A helical minibinder for a Mor transcription activator domain protein

The target is a Mor transcription activator domain-containing protein from the Terrabacteria group, and the sequence used here may be just one domain of it.

Target sequence: MSYIRAIDVLPEELIDKIQNYVDGEYIYIPRKEVNRKAWGEMTKSKEEIAARNMEIYKKYKSGVSITSLSEVYYLSPKSIQKIIAKIKAENK

Starting binder, 66 residues: SREMEILKEAKDIANDISDTLWDMYQEVKASSKYGEEVEEFLEYLLEKIAEVRFALYKIKIELEAQ

Predicted starting complex, target first:
Amino acid sequence: MSYIRAIDVLPEELIDKIQNYVDGEYIYIPRKEVNRKAWGEMTKSKEEIAARNMEIYKKYKSGVSITSLSEVYYLSPKSIQKIIAKIKAENK
Amino acid sequence: SREMEILKEAKDIANDISDTLWDMYQEVKASSKYGEEVEEFLEYLLEKIAEVRFALYKIKIELEAQ
Repeated sequence: MSYIRAIDVLPEELIDKIQNYVDGEYIYIPRKEVNRKAWGEMTKSKEEIAARNMEIYKKYKSGVSITSLSEVYYLSPKSIQKIIAKIKAENK
Repeated sequence: SREMEILKEAKDIANDISDTLWDMYQEVKASSKYGEEVEEFLEYLLEKIAEVRFALYKIKIELEAQ
């Protein structure tokens, strides 16, 4: 198990204040709301969305129109274009 | 069916929200006025609306399989 020492990342004054509540114990400091999504959260839903997006891209490459993809997947044409552009960028 | 009509209305609403958030996000990214916190908040909202839209798509698939 790896951990970060408080003295390496926090000002001493803040450590002193924290010690009024917890001293010599392990505490969990949750990720900020924005960072929580990135940390450890590859949800089943995110995996399924990624698979759907790849399916959309493959169909687009095989000649299915953006309008047809929009109707099938219940996504706006703008969203279909965004998905295609993102996957193209990832492939180079 | 009534379920499909309600679903289509929900889908249209979710798509409008998503497209609006996307436009706002592009404007925020293009400007130095708003700061990183606003940009990151919009990214969070875009992810949440994407999850909603995917749930609506799954419901569509299930209803069509009946």

The site centres on a target loop, Y74, L75 and S76. The helix before it contributes V72 and Y73, the helix after it K78, S79 and K82, and another helical stretch K46, E48, I49 and R52. The binder lays two helices across this surface. All structures and binding outcomes here are computed, not measured. Each variant is made from the best design so far, the working design, and compared with it.

1. The first variant combines L7Q, D19N and K60F. Binder L7 and K60 rest against target Y74, and K60 hydrogen-bonds to the target's V72 backbone. Binder D19 hydrogen-bonds to target S76 and touches K78. The predicted outcome is a large loss, with no reliable placement of the binder. Phenylalanine cannot make lysine's hydrogen bond, but any of the three mutations could be responsible.

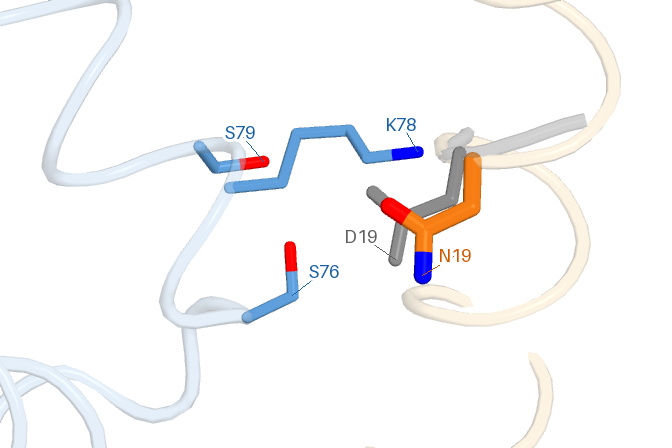
D19N overlaid on the earlier pose, with the old side chain gray, the new one orange, and target S76, K78 and S79 blue. In every panel, a dashed line is a polar contact in that particular model; the description keeps to bonds found in a majority of the models.

2. K11R and K60Q replace the two binder lysines that lie against target Y74. This is predicted to be a much worse binder, and its position on the target becomes uncertain. Glutamine is shorter than lysine and uncharged, so it may hold the target's V72 backbone less well, though this pair alone cannot separate the two effects.

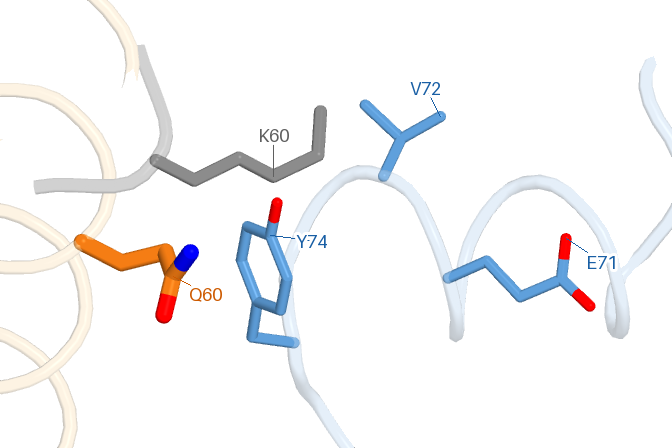
K60Q beside target E71, V72 and Y74.

3. W22L shrinks a side chain on the binder's first helix that leans on target K82. When it is modelled, the complex is destabilized, so the mutation is set aside. Leucine touches both target K78 and K82, and binder Y44 picks up a contact with target R31. These additions do not explain the loss; perhaps the broad indole covers the lysine chain better.

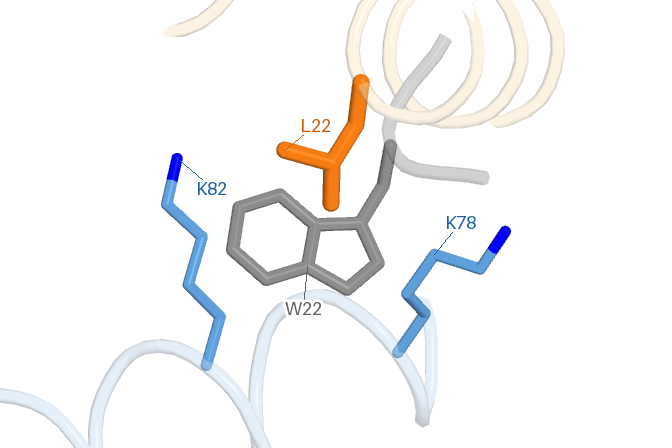
W22L with target K78 and K82.

4. N15L, D19S and F54N alter both helices. Binder N15 hydrogen-bonds to the backbone of target Y74 and sits against L75 and S76, binder D19 bonds to target S76, and binder F54 covers target E48, I49 and R52. The computed effect on binding is strongly unfavorable, leaving no trustworthy pose. Losing a polar anchor and an aromatic surface together is a plausible cause.

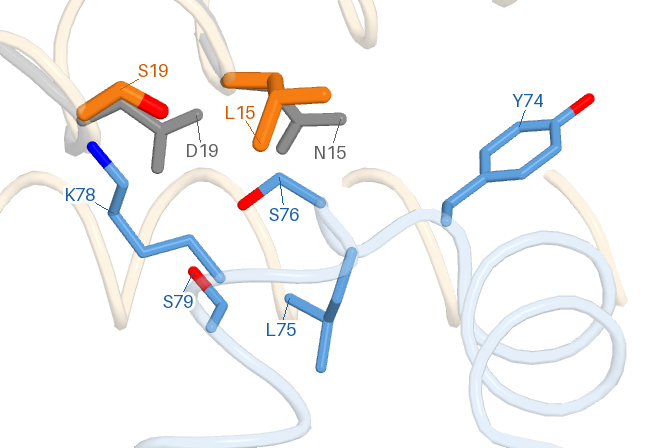
N15L and D19S overlaid on the earlier pose, near target Y74, L75, S76 and K78.

5. E43K reverses a charge that has no stable partner on the target, while F54I replaces the ring lying over target E48, I49 and R52. Against the working design, the prediction is a wash, and neither mutation is kept. Isoleucine gives up target E48 but retains I49 and R52, and binder K43 finds no lasting contact. A branched hydrophobic side chain appears adequate at position 54.

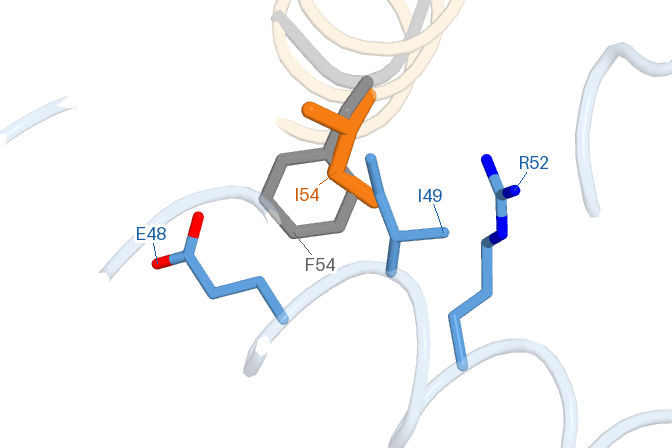
F54I with target E48, I49 and R52, the old binder superposed on the new pose.

6. S18A removes a hydroxyl that only grazes target S79, and E47D shortens the acid that forms a salt bridge with target K46. The result is predicted to be a better binder and becomes the working design. Binder A18 has no persistent target contact, and D47 only brushes target K46, so the contacts do not account for the gain. Alanine's preference for helices may help, but neither mutation is tested alone.

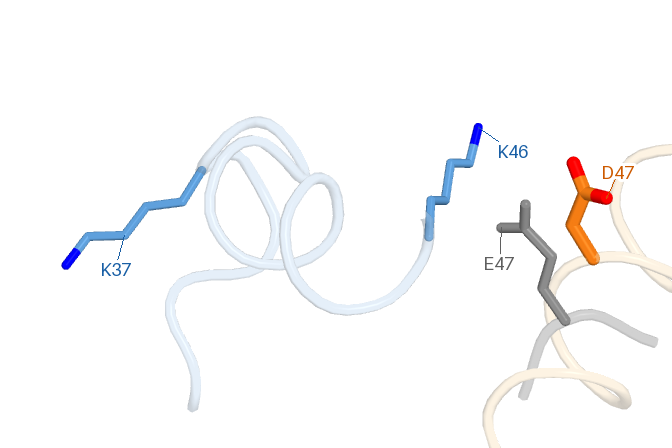
E47D with target K37 and K46.

7. A50V enlarges a residue just within reach of target I49, and R53K replaces an arginine that lies on target L75 and hydrogen-bonds to S79. In the model the complex is severely destabilized, with no dependable arrangement to inspect. Valine might crowd the interface or sit poorly in the helix, or lysine might suit this spot less well than arginine.

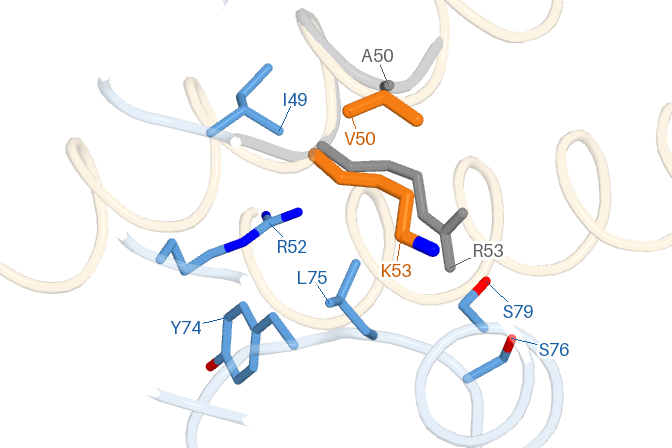
R53K and A50V overlaid on the earlier pose, near target I49, R52, L75 and S79.

8. K8I, K11W and K60D change three binder lysines around target Y74. K8 scarcely reaches the tyrosine, K11 and K60 press against it, and K60 also bonds to the target's V72 backbone. The predicted effect on binding is very unfavorable, and the pose is unresolved. Aspartate cannot donate a hydrogen bond to a backbone carbonyl, and tryptophan may be too bulky here; either could contribute.

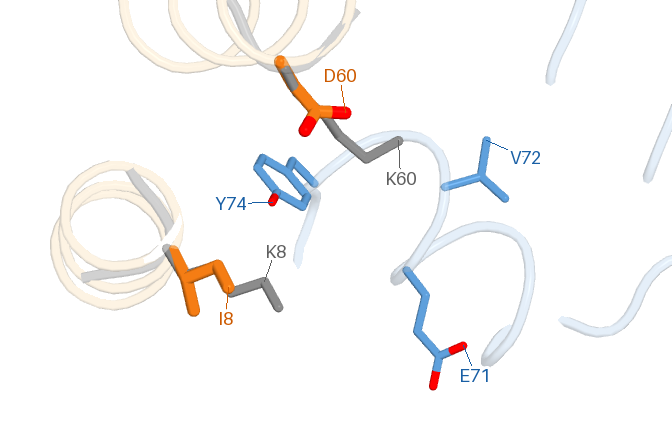
K60D and K8I overlaid on the earlier pose, beside target E71, V72 and Y74.

9. K11R now comes alone, exchanging one long basic side chain for another against target Y74. Predicted binding comes out about even, and the working design keeps lysine. Arginine makes the same contact with the tyrosine. This points to K60Q as the likelier cause of the loss in variant 2, although the background has since changed a little.

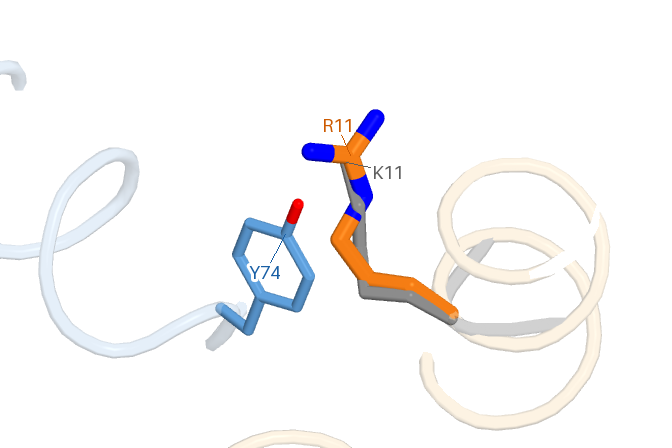
K11R against target Y74, the old binder superposed on the new pose.

10. N15D replaces the amide that hydrogen-bonds to the backbone of target Y74 and nestles against L75 and S76. The variant is expected to bind far worse, and no convincing pose emerges. The two side chains have nearly the same shape, so chemistry is the likely explanation: aspartate lacks the donor NH2 and would bring a negative charge up to the loop backbone.

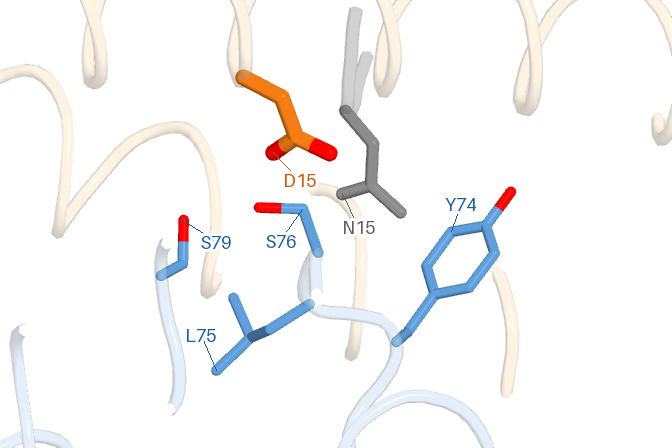
N15D with target Y74, L75, S76 and S79.

11. W22R puts a positive charge in place of the indole resting on target K82. Modelling it destabilizes the complex badly, and the binder cannot be placed with confidence. Repulsion from target K78 and K82 is a reasonable inference, and would fit the milder loss seen with uncharged leucine.

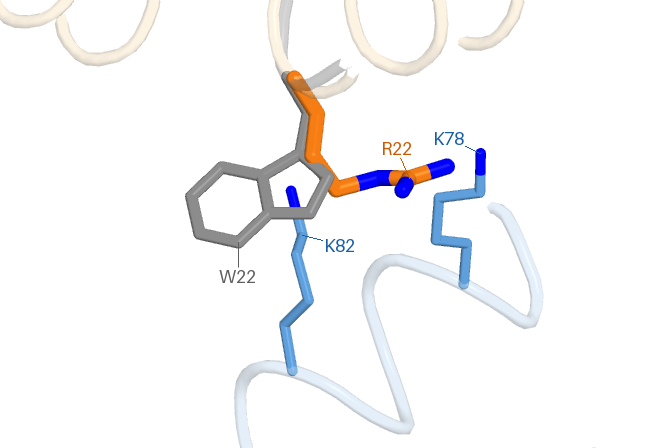
W22R overlaid on the earlier pose, near target K78 and K82.

12. K11R and K60Q return at the lysines flanking target Y74, joined by Y57M, which removes a ring lying against target R52 and Y73. The computed effect on binding is heavily unfavorable, with no interpretable interface. The two lysine mutations already did poorly as a pair, so this says little about methionine itself.

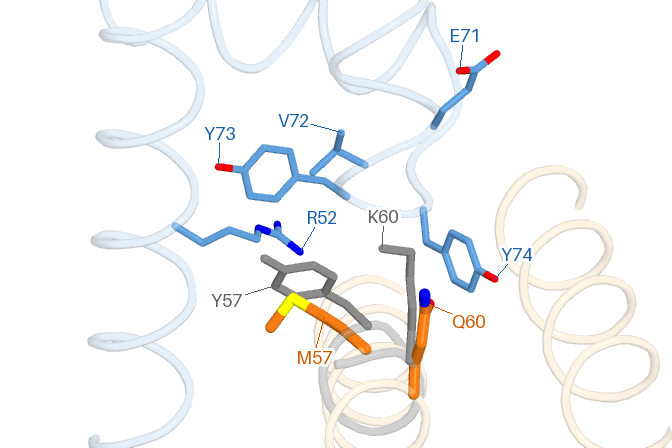
Y57M and K60Q overlaid on the earlier pose, near target R52, V72, Y73 and Y74.

13. W22L is combined with E51I and Y57W. Binder W22 rests on target K82, binder E51 skims target M42, S45 and I49, and binder Y57 lies against target R52 and Y73. The predicted outcome is a gain, and all three enter the working design. W57 keeps the tyrosine's partners and adds a hydrogen bond to the target's V72 backbone, L22 touches target K78 and K82, and I51 only grazes target I49. Since W22L alone was a loss, the larger ring and indole NH at position 57 are an attractive explanation, but a contribution from E51I cannot be excluded.

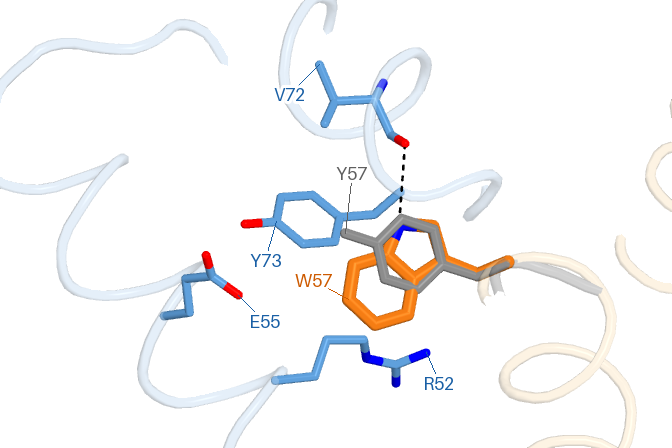
Y57W with target R52, E55, V72 and Y73, the old binder superposed on the new pose.

14. D19N neutralizes the acid that bonds to target S76 beside K78, and K60H shortens the side chain reaching past target Y74 to the V72 backbone. This is predicted to be a much poorer binder, without a well-defined pose. Histidine may fall short of the backbone, and asparagine gives up any charge attraction to target K78. Their shares of the loss cannot be separated.

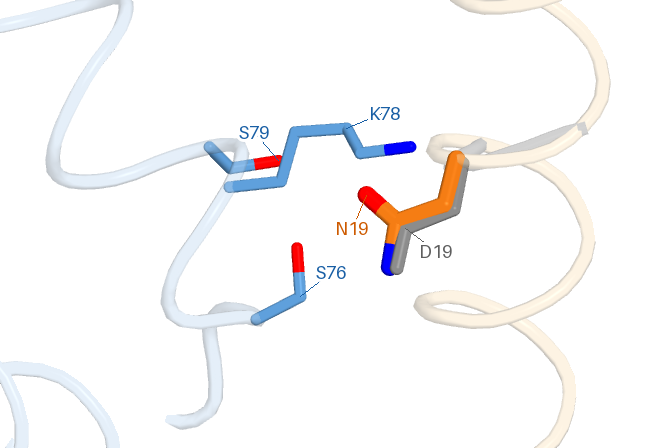
D19N overlaid on the earlier pose, beside target S76, K78 and S79.

15. D23E lengthens the binder acid that forms a salt bridge with target K78. The modelled complex is about as stable as before, and aspartate stays. Glutamate makes no sustained contact with the target, which suggests that this salt bridge contributes little.

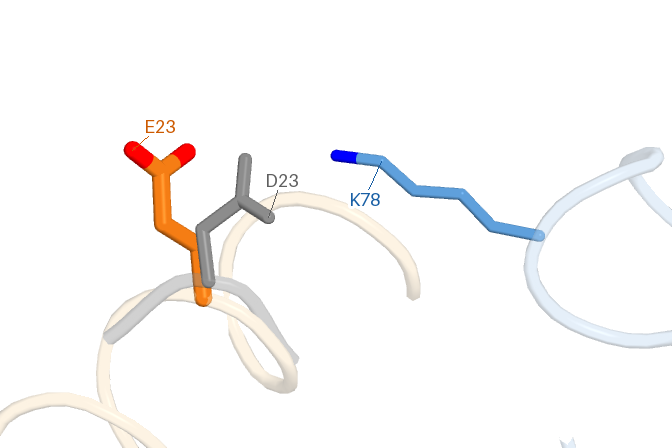
D23E with target K78.

16. K11L replaces a lysine lying on target Y74, E37V changes a position with no regular target contact, and I51A trims a side chain at the edge of target I49. The predicted effect on binding is sharply unfavorable, and no credible pose remains. K11L is a natural suspect because it alters the only substantial contact of the three, but the other two could affect the binder's own fold.

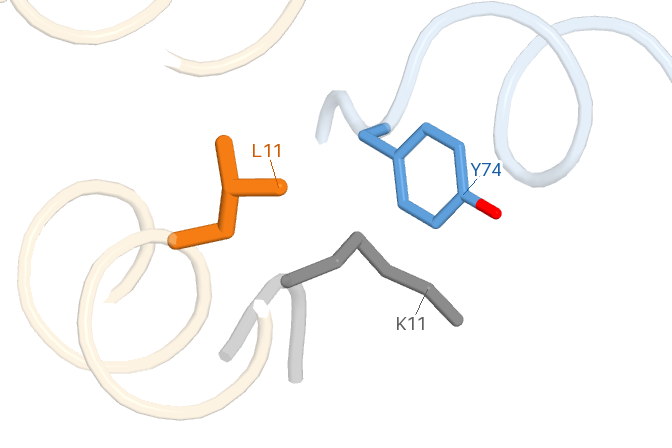
K11L beside target Y74.

17. R53Q replaces the arginine that lies on target L75 and hydrogen-bonds to S79 with a shorter, neutral amide. Relative to the working design, the prediction is a gain, and the mutation is kept. Glutamine stays against target L75 but loses the bond to S79, so the contacts alone do not explain it. Removing a positive charge from a site that includes target R52, K78 and K82 may help. The lysine in variant 7 retained that charge, though its effect is confounded with A50V.

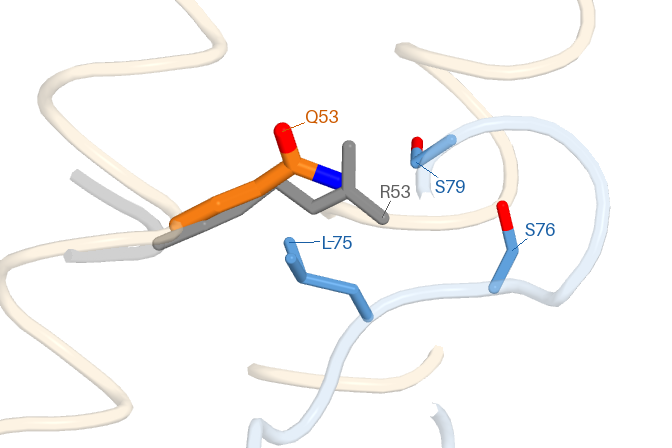
R53Q with target L75, S76 and S79.

The best design overall is variant 17, which carries S18A, W22L, E47D, E51I, R53Q and Y57W. It is predicted to bind far better than the starting design, and its interface is modelled with confidence.

Final sequence: SREMEILKEAKDIANDIADTLLDMYQEVKASSKYGEEVEEFLEYLLDKIAIVQFALWKIKIELEAQ

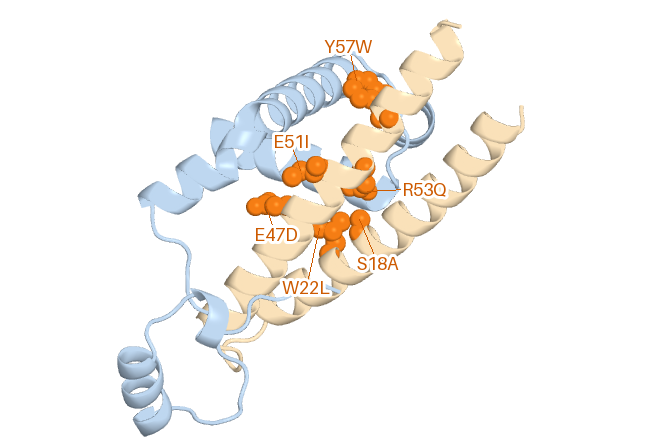
The final complex, with the target pale blue, the binder pale orange and the side chains that differ from the start as orange spheres.

The predictions favor a binder that surrounds target Y74 and offers hydrogen bonds to the nearby backbone. Binder L7, K11 and K60 flank the tyrosine, N15 bonds to its backbone, and W57 and K60 both bond to the backbone of target V72. The evidence is most direct for keeping a neutral amide at position 15. Position 11 accepts lysine or arginine. Lysine is the safe choice at 60, since every variant replacing it fares far worse, although each also carries other mutations.

Around that centre, the models favor a large aromatic at binder position 57 against target R52 and Y73, a hydrophobic side chain at 54 over target I49 and R52, and neutral glutamine at 53 against target L75. Facing target S76, K78 and K82, they favor keeping aspartate at 19, though it is never changed alone, and a nonpolar residue at 22. Tryptophan beats leucine there in the only direct comparison, even though the final design carries leucine.

The clearest things to avoid are an acid at binder position 15 and a positive charge at 22. The salt bridges to target K46 and K78 and the hydrogen bond to target S79 look dispensable, as each disappears in a variant whose predicted binding holds or improves.